# A minibinder against a ParB/Spo0J HTH domain-containing protein

The target is a bacterial ParB/Spo0J HTH domain-containing protein.

Target sequence: MANFIRLLELPLEIQEAVASGEIPYTQARTLLALDTPRAQLKLFKKIVRDKLTVRDTEEKVGGKKQTVKVGKDPNLAAREDELRTALGTKVEIKKRANGGQIIIEYYSDEELDGLIERLS

Starting binder sequence: SDEELERELEEMERILRRRGLDFPIEAHDRARRRPGRSRREALRRAFRRFARRNSDEFEELADDPEGQEILIALLRIYIKLLRRAANDDSD

Predicted complex (target, then binder):
């Protein structure tokens, strides 16, 4: 699992805190369990204010469910929105029993070439 | 200072190359920005693409404490580059 790449999806304020040592990498990683940037920032500010530990943070993100992303994804709408923002096009995620599909609409060969460069 | 940041970049590029990674920051700096996109945003997109292309290598680094230290140092340099790019855009 590429935790570093997922960490880049966090709000920049949180990435800056990891880079400066204000919070440890492992604590920033627990924020990835939250499904919206708003929730991530809210807990981040609480961590800094109250000096929460990694263990405290795991409990607050709903520690009885730290699911691996494979096979279960209750936050598809948030991920669609992230992809739409990152790619600048219409994106739909369809979940299936054996995985899923990401459907990206493009309206020109030039747009497709740009998408390929972004994804490659 | 800019000189210190360039030295940090050179050292990080050397470290990453030994791990099979080539951070193309110099190619990004020479690349023409798209109209309406800041230098900061262009850098952000380039770094995300670099990380995505090398996701297996980053996963290996993230699995051990020494590798995690390298990733944190890389993130620190990236944030400094973003701050420099933001300053250049405001000029």
């Amino acid at each position: 699992m590429a935790n570093f790449i997922r960490l880049l999806e966090l709000p920049l304020e949180i990435q800056e805190a990891v880079a400066s040592g204000e919070i440890p990498y492992t604590q920033a990683r627990t924020l990835l369990a939250l499904d919206t940037p708003r929730a991530q920032l809210k807990l981040f500010k609480k961590i800094v204010r109250d000096k929460l530990t990694v263990r405290d943070t795991e409990e607050k993100v709903g520690g009885k469910k730290q699911t691996v992303k494979v096979g279960k994804d209750p936050n598809l709408a948030a991920r669609e929105d992230e992809l739409r923002t990152a790619l600048g096009t219409k994106v739909e995620i369809k979940k299936r029993a054996n995985g899923g599909q990401i459907i990206i609409e493009y309206y020109s060969d030039e747009e497709l070439d740009g998408l390929i460069e972004r994804l490659s | 200072s800019d000189e210190e940041l360039e030295r940090e970049l050179e050292e990080m590029e050397r470290i990453l190359r030994r791990r099979g990674l080539d951070f193309p920051i110099e190619a990004h700096d020479r690349a023409r920005r798209r109209p309406g996109r800041s230098r900061r945003e262009a850098l952000r997109r380039a770094f995300r693409r670099f990380a995505r292309r090398n996701s297996d290598e980053f996963e290996e680094l993230a699995d051990d404490p020494e590798g995690q230290e390298i990733l944190i140092a890389l993130l620190r340099i990236y944030i400094k580059l973003l701050r420099r790019a933001a300053n250049d855009d405001s000029d």

All structures and outcomes here are computed predictions, not laboratory measurements.

## Glutamate 59 to aspartate, alanine 62 to glycine

In the binder's third helix, Glu59 touches target Met1 and hydrogen-bonds to its backbone, while Ala62 grazes target Tyr25. What happens when both shrink?

Result: The variant is predicted to strengthen binding and becomes the reference, the design on which further mutations are made. Asp59 hydrogen-bonds to the backbone of target Met1, Ala2 and Asn3, and the Gly62 backbone bonds to target Arg29. Smaller side chains may allow a closer fit, though neither mutation can be credited alone.

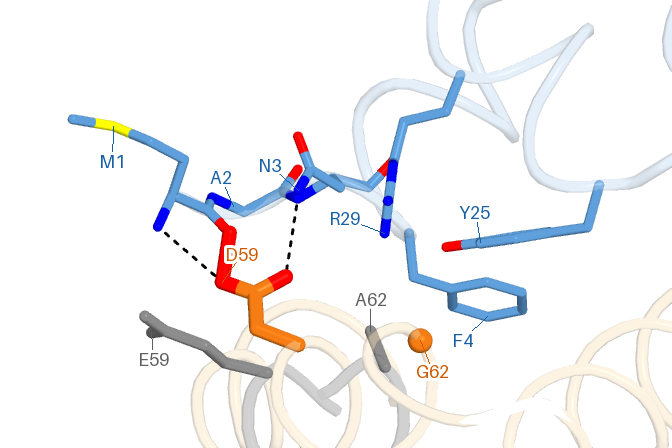
Glutamate 59 to aspartate and alanine 62 to glycine near target Met1, Ala2, Asn3 and Arg29, with old side chains gray, new ones orange and target residues blue. The close-ups each come from a single predicted structure, whose polar contacts are dashed; only those that persist from model to model count as bonds in the text.

## Leucine 75 to tryptophan

Leu75, in the binder's fourth helix, rests against target Gln15, Val18 and Ala19. How does tryptophan fare here?

Result: Predicted binding weakens. Trp75 adds contacts with target Phe4, Leu7 and Tyr25 and a hydrogen bond to Gln15, but binder Asp59 loses its bonds to Met1 and Asn3. The bulky ring probably shifts the binder.

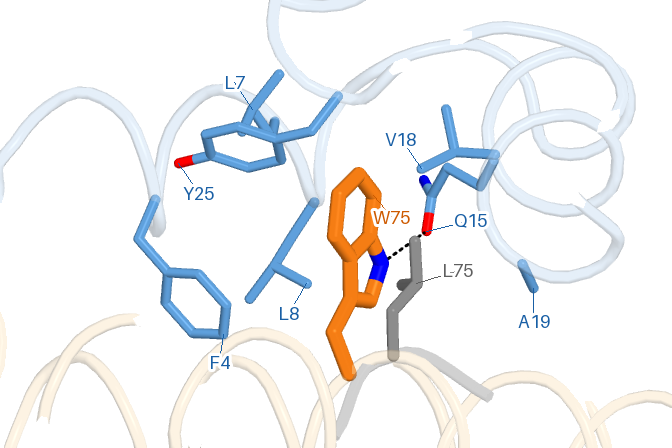
Leucine 75 to tryptophan among target Phe4, Leu7, Gln15, Val18 and Tyr25.

## Arginine 52 to leucine, isoleucine 79 to tryptophan

Binder Arg52, in helix three, touches target Ile5, and Ile79, in helix four, meets target Gln15 and Glu16. What do these mutations do together?

Result: The pair is predicted to weaken binding. Leu52 still meets Ile5, while Trp79 lies against target Leu12, Glu16 and Ala19. Binder Asp59 releases target Met1. The ring may be too large, but either mutation could be responsible.

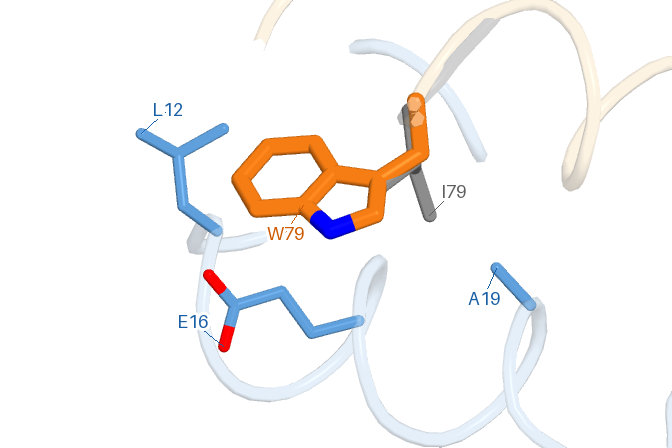
Isoleucine 79 to tryptophan beside target Leu12, Glu16 and Ala19, with the old binder overlaid on the new pose.

## Isoleucine 72 to valine

Ile72, in the binder's fourth helix, contacts target Tyr25. What follows from trimming one carbon?

Result: The mutation is predicted to strengthen binding, so this variant is the new reference. Val72 contacts target Val18 instead, suggesting that a smaller nonpolar side chain settles more easily here.

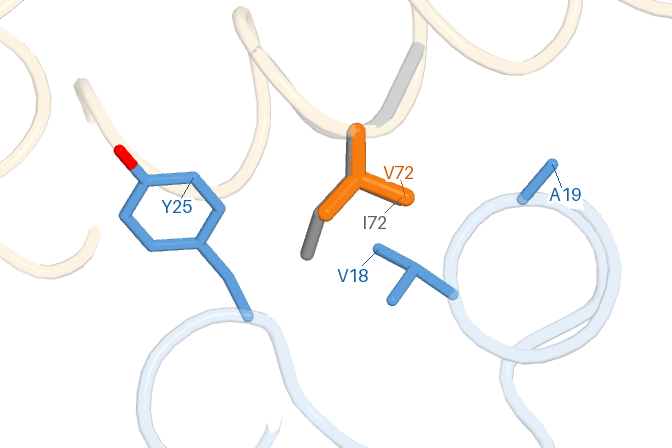
Isoleucine 72 to valine near target Val18, Ala19 and Tyr25, with the old binder overlaid.

## Arginine 52 to histidine

Binder Arg52 leans on target Ile5. What if histidine takes its place?

Result: Binding is predicted to weaken. His52 keeps Ile5 and reaches target Gly88, but binder Phe47 leaves target Phe4 and Leu8, and Asp59 loses its bond to Ala2. Arginine's length or charge may matter, since leucine also lacks both.

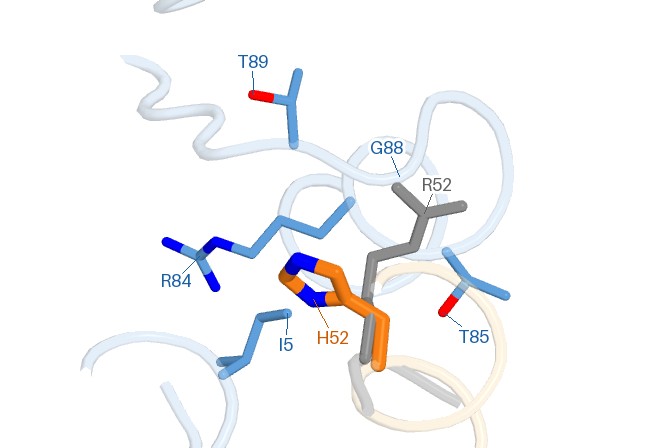
Arginine 52 to histidine near target Ile5 and Gly88, with the old binder overlaid.

## Arginine 45 to tyrosine, alanine 51 to methionine

In the binder's third helix, Arg45 has no lasting target contact, while Ala51 sits against target Phe4 and Ile5. How does this pair perform?

Result: This variant is predicted to weaken binding. Tyr45 stays clear of the target and Met51 keeps alanine's partners, but binder Arg52 and Ser55 lose target Ile5 and Ala2, respectively. Methionine may crowd the site, although its effect is not isolated.

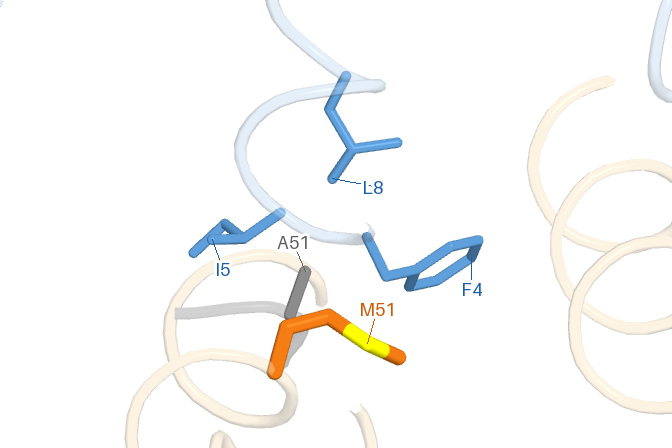
Alanine 51 to methionine beside target Phe4, Ile5 and Leu8.

## Phenylalanine 47 to methionine

Phe47, in the binder's third helix, covers target Phe4 and Leu8. Does its ring matter?

Result: Predicted binding is about the same, and the reference stays. Met47 touches only Leu8, so a flexible nonpolar side chain seems sufficient.

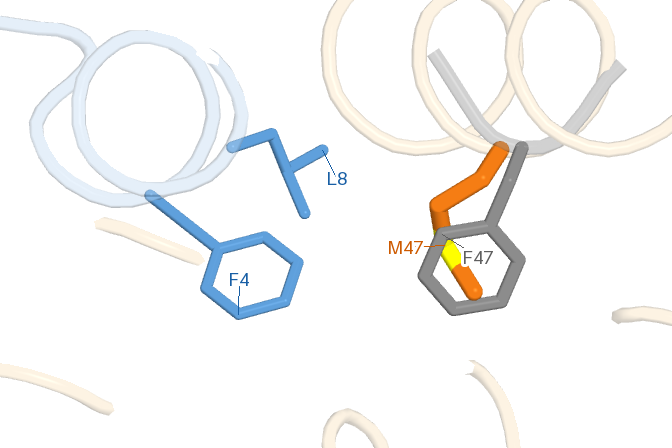
Phenylalanine 47 to methionine near target Phe4 and Leu8, with the old binder overlaid.

## Aspartate 59 to asparagine

Binder Asp59 hydrogen-bonds to the backbone of target Met1, Ala2 and Asn3. What does removing its charge do?

Result: The swap is predicted to weaken binding. Asn59 loses Ala2, and binder Phe47 and Leu75 also give up contacts. A short carboxylate probably suits these backbone NH groups best, since both its oxygens accept hydrogen bonds.

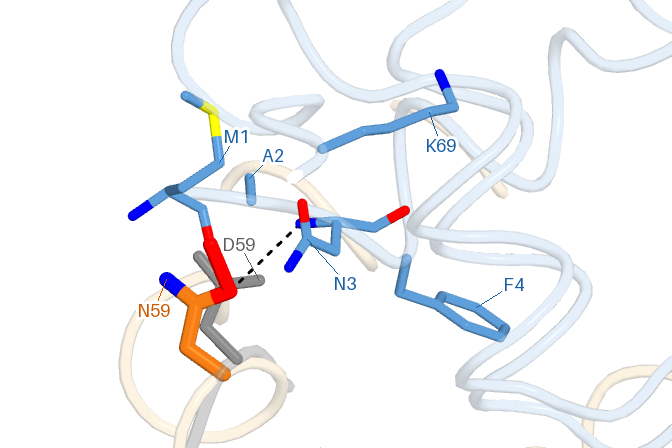
Aspartate 59 to asparagine beside target Met1, Ala2 and Asn3.

## Isoleucine 79 to leucine

Binder Ile79 lies against target Gln15 and Glu16. How does its isomer compare?

Result: Leucine is predicted to strengthen binding, and the variant becomes the reference. Its partners are unchanged, so contacts do not explain the gain. Leucine may suit the helix better without adding bulk.

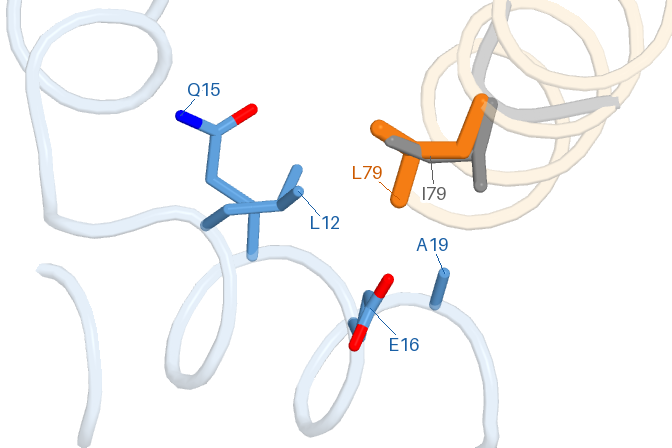
Isoleucine 79 to leucine near target Gln15 and Glu16, with the old binder overlaid.

## Glutamate 13 to alanine

Glu13, in the binder's first helix, makes no consistent target contact. What does alanine do here?

Result: Predicted binding weakens. Ala13 is also away from the target, yet binder Asp59 loses its contact with target Met1 and its bond to Ala2. The effect is presumably indirect, perhaps through the binder's fold.

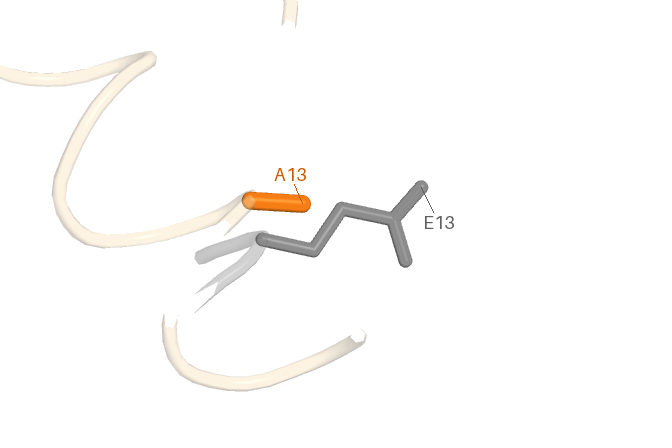
Glutamate 13 to alanine, with no target residue near enough to draw.

## Glutamate 13 to alanine, serine 38 to phenylalanine

Neither binder Glu13 nor Ser38, in a loop, holds on to the target. What if both change?

Result: The combination is predicted to weaken binding. Neither new residue engages the target, and binder Asp59 again loses its bond to target Ala2. Ala13 alone could account for this.

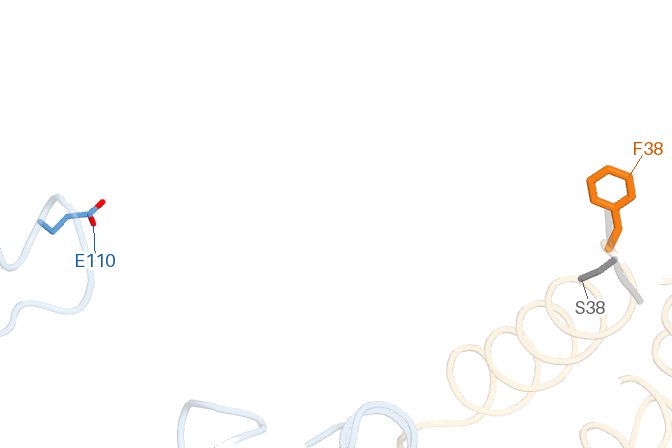
Serine 38 to phenylalanine, with target Glu110 shown.

## Serine 55 to alanine, phenylalanine 58 to leucine

In the binder's third helix, Ser55 touches target Ala2 and Phe58 touches target Phe4. What follows when the hydroxyl and ring go?

Result: Predicted binding barely changes, and neither mutation is kept. Ala55 and Leu58 retain the same partners, suggesting that simple nonpolar contact suffices.

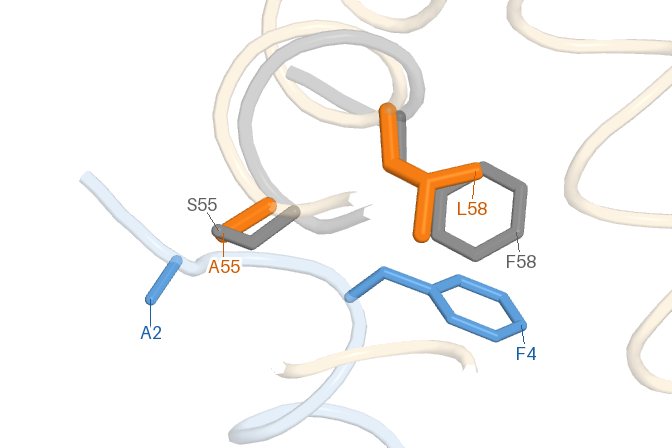
Serine 55 to alanine and phenylalanine 58 to leucine beside target Ala2 and Phe4.

## Serine 55 to alanine

Binder Ser55 adjoins target Ala2. What does this mutation do alone?

Result: It leaves predicted binding essentially unchanged and is set aside. Ala55 still meets Ala2, so the hydroxyl appears dispensable.

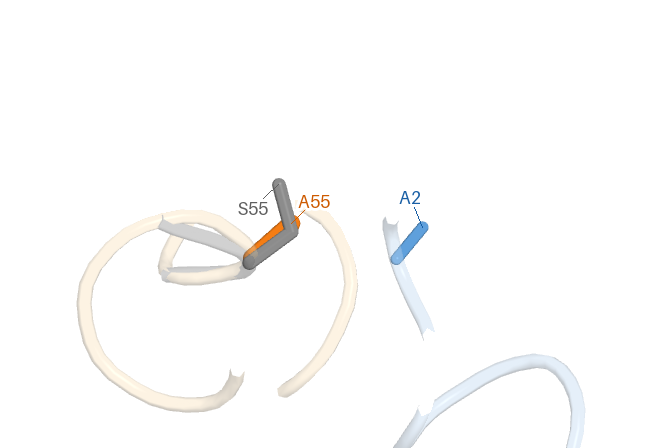
Serine 55 to alanine beside target Ala2, with the old binder overlaid.

## Lysine 80 to arginine

Lys80, in the binder's fourth helix, has no persistent target partner. Does arginine make a difference?

Result: Binding is predicted to stay about level, so Lys80 remains. Arg80 keeps the charge and likewise finds no partner.

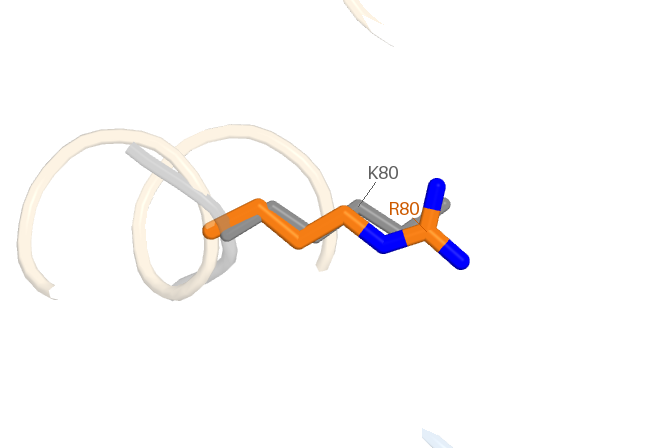
Lysine 80 to arginine, with no target residue within drawing range.

## Leucine 71 to proline

Leu71, in the binder's fourth helix, nestles against target Phe4 and Tyr25. What does proline do there?

Result: Proline is predicted to weaken binding greatly. It keeps both partners, and binder Asp63 gains a salt bridge to target Arg29, but binder Val72 and Leu75 lose target Ala19 and Leu7, respectively. Lacking a backbone NH, proline probably distorts the helix.

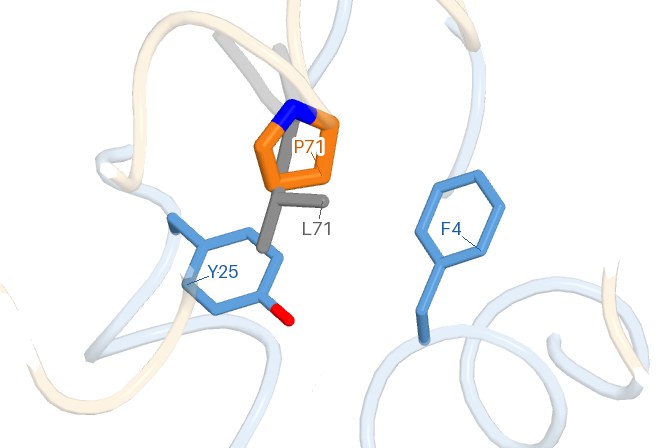
Leucine 71 to proline beside target Phe4 and Tyr25.

## Leucine 71 to isoleucine

Binder Leu71 spans target Phe4 and Tyr25. How does isoleucine compare?

Result: The variant is predicted to weaken binding. Ile71 keeps both partners, but binder Phe47 loses target Phe4 and Leu8. Branching next to the backbone may suit this helical site less well.

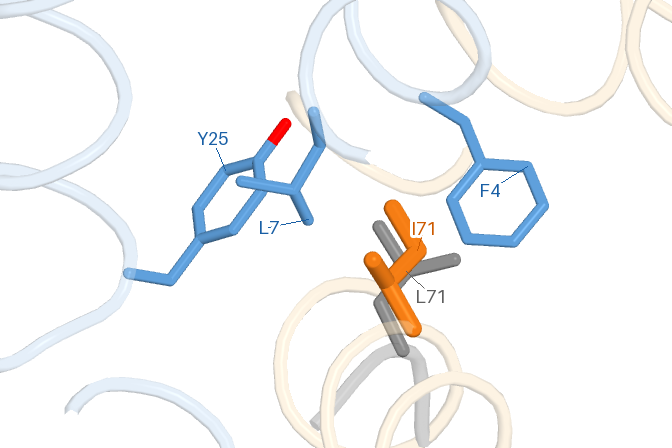
Leucine 71 to isoleucine near target Phe4, Leu7 and Tyr25.

## Phenylalanine 58 to leucine, aspartate 89 to alanine

Binder Phe58 contacts target Phe4, while Asp89, late in helix four, stays off the target. What is their joint effect?

Result: Predicted binding holds roughly steady, and the reference stands. Leu58 keeps Phe4 and Ala89 finds no partner. Binder Phe47 loses target Phe4 and Leu8, apparently at little cost.

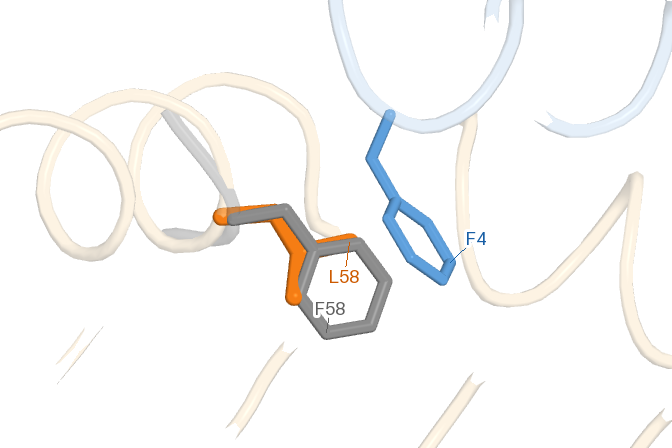
Phenylalanine 58 to leucine beside target Phe4.

## What the target wants from a binder

The best design combines glutamate 59 to aspartate, alanine 62 to glycine, isoleucine 72 to valine and isoleucine 79 to leucine. It is predicted to bind far more strongly than the starting design, with a confidently modelled interface.

Final binder sequence: SDEELERELEEMERILRRRGLDFPIEAHDRARRRPGRSRREALRRAFRRFARRNSDEFDELGDDPEGQEILVALLRIYLKLLRRAANDDSD

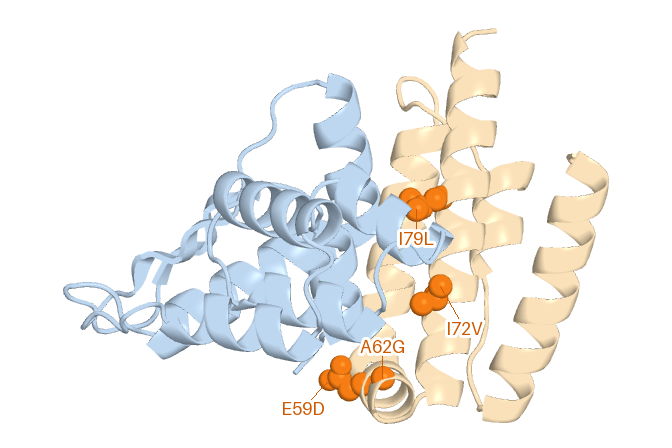
The final complex, with the target pale blue, the binder pale orange and side chains that differ from the start as orange spheres.

The predictions favor nonpolar cover from the binder's third and fourth helices. Binder Phe47, Ala51, Phe58, Leu71 and Leu74 surround target Phe4, and Tyr78 meets target Leu8. Methionine is tolerated at binder position 47, alanine at 55 and, in paired mutations, leucine at 58. Along target Gln15, Glu16, Val18 and Ala19, moderate aliphatic side chains do best: binder Val72, Leu75 and Leu79.

For polar contacts, the predictions favor a short acid at binder position 59, bonding to the backbone of target Met1 through Asn3, together with Gly62, whose backbone meets target Arg29.

They argue against proline above all, and also isoleucine, at binder position 71, tryptophan at 75, asparagine at 59 and histidine at 52. Extra bulk at 51 or 79 is suspect, though tried only alongside other mutations. Binder Glu13 is best kept, even though it lies away from the interface.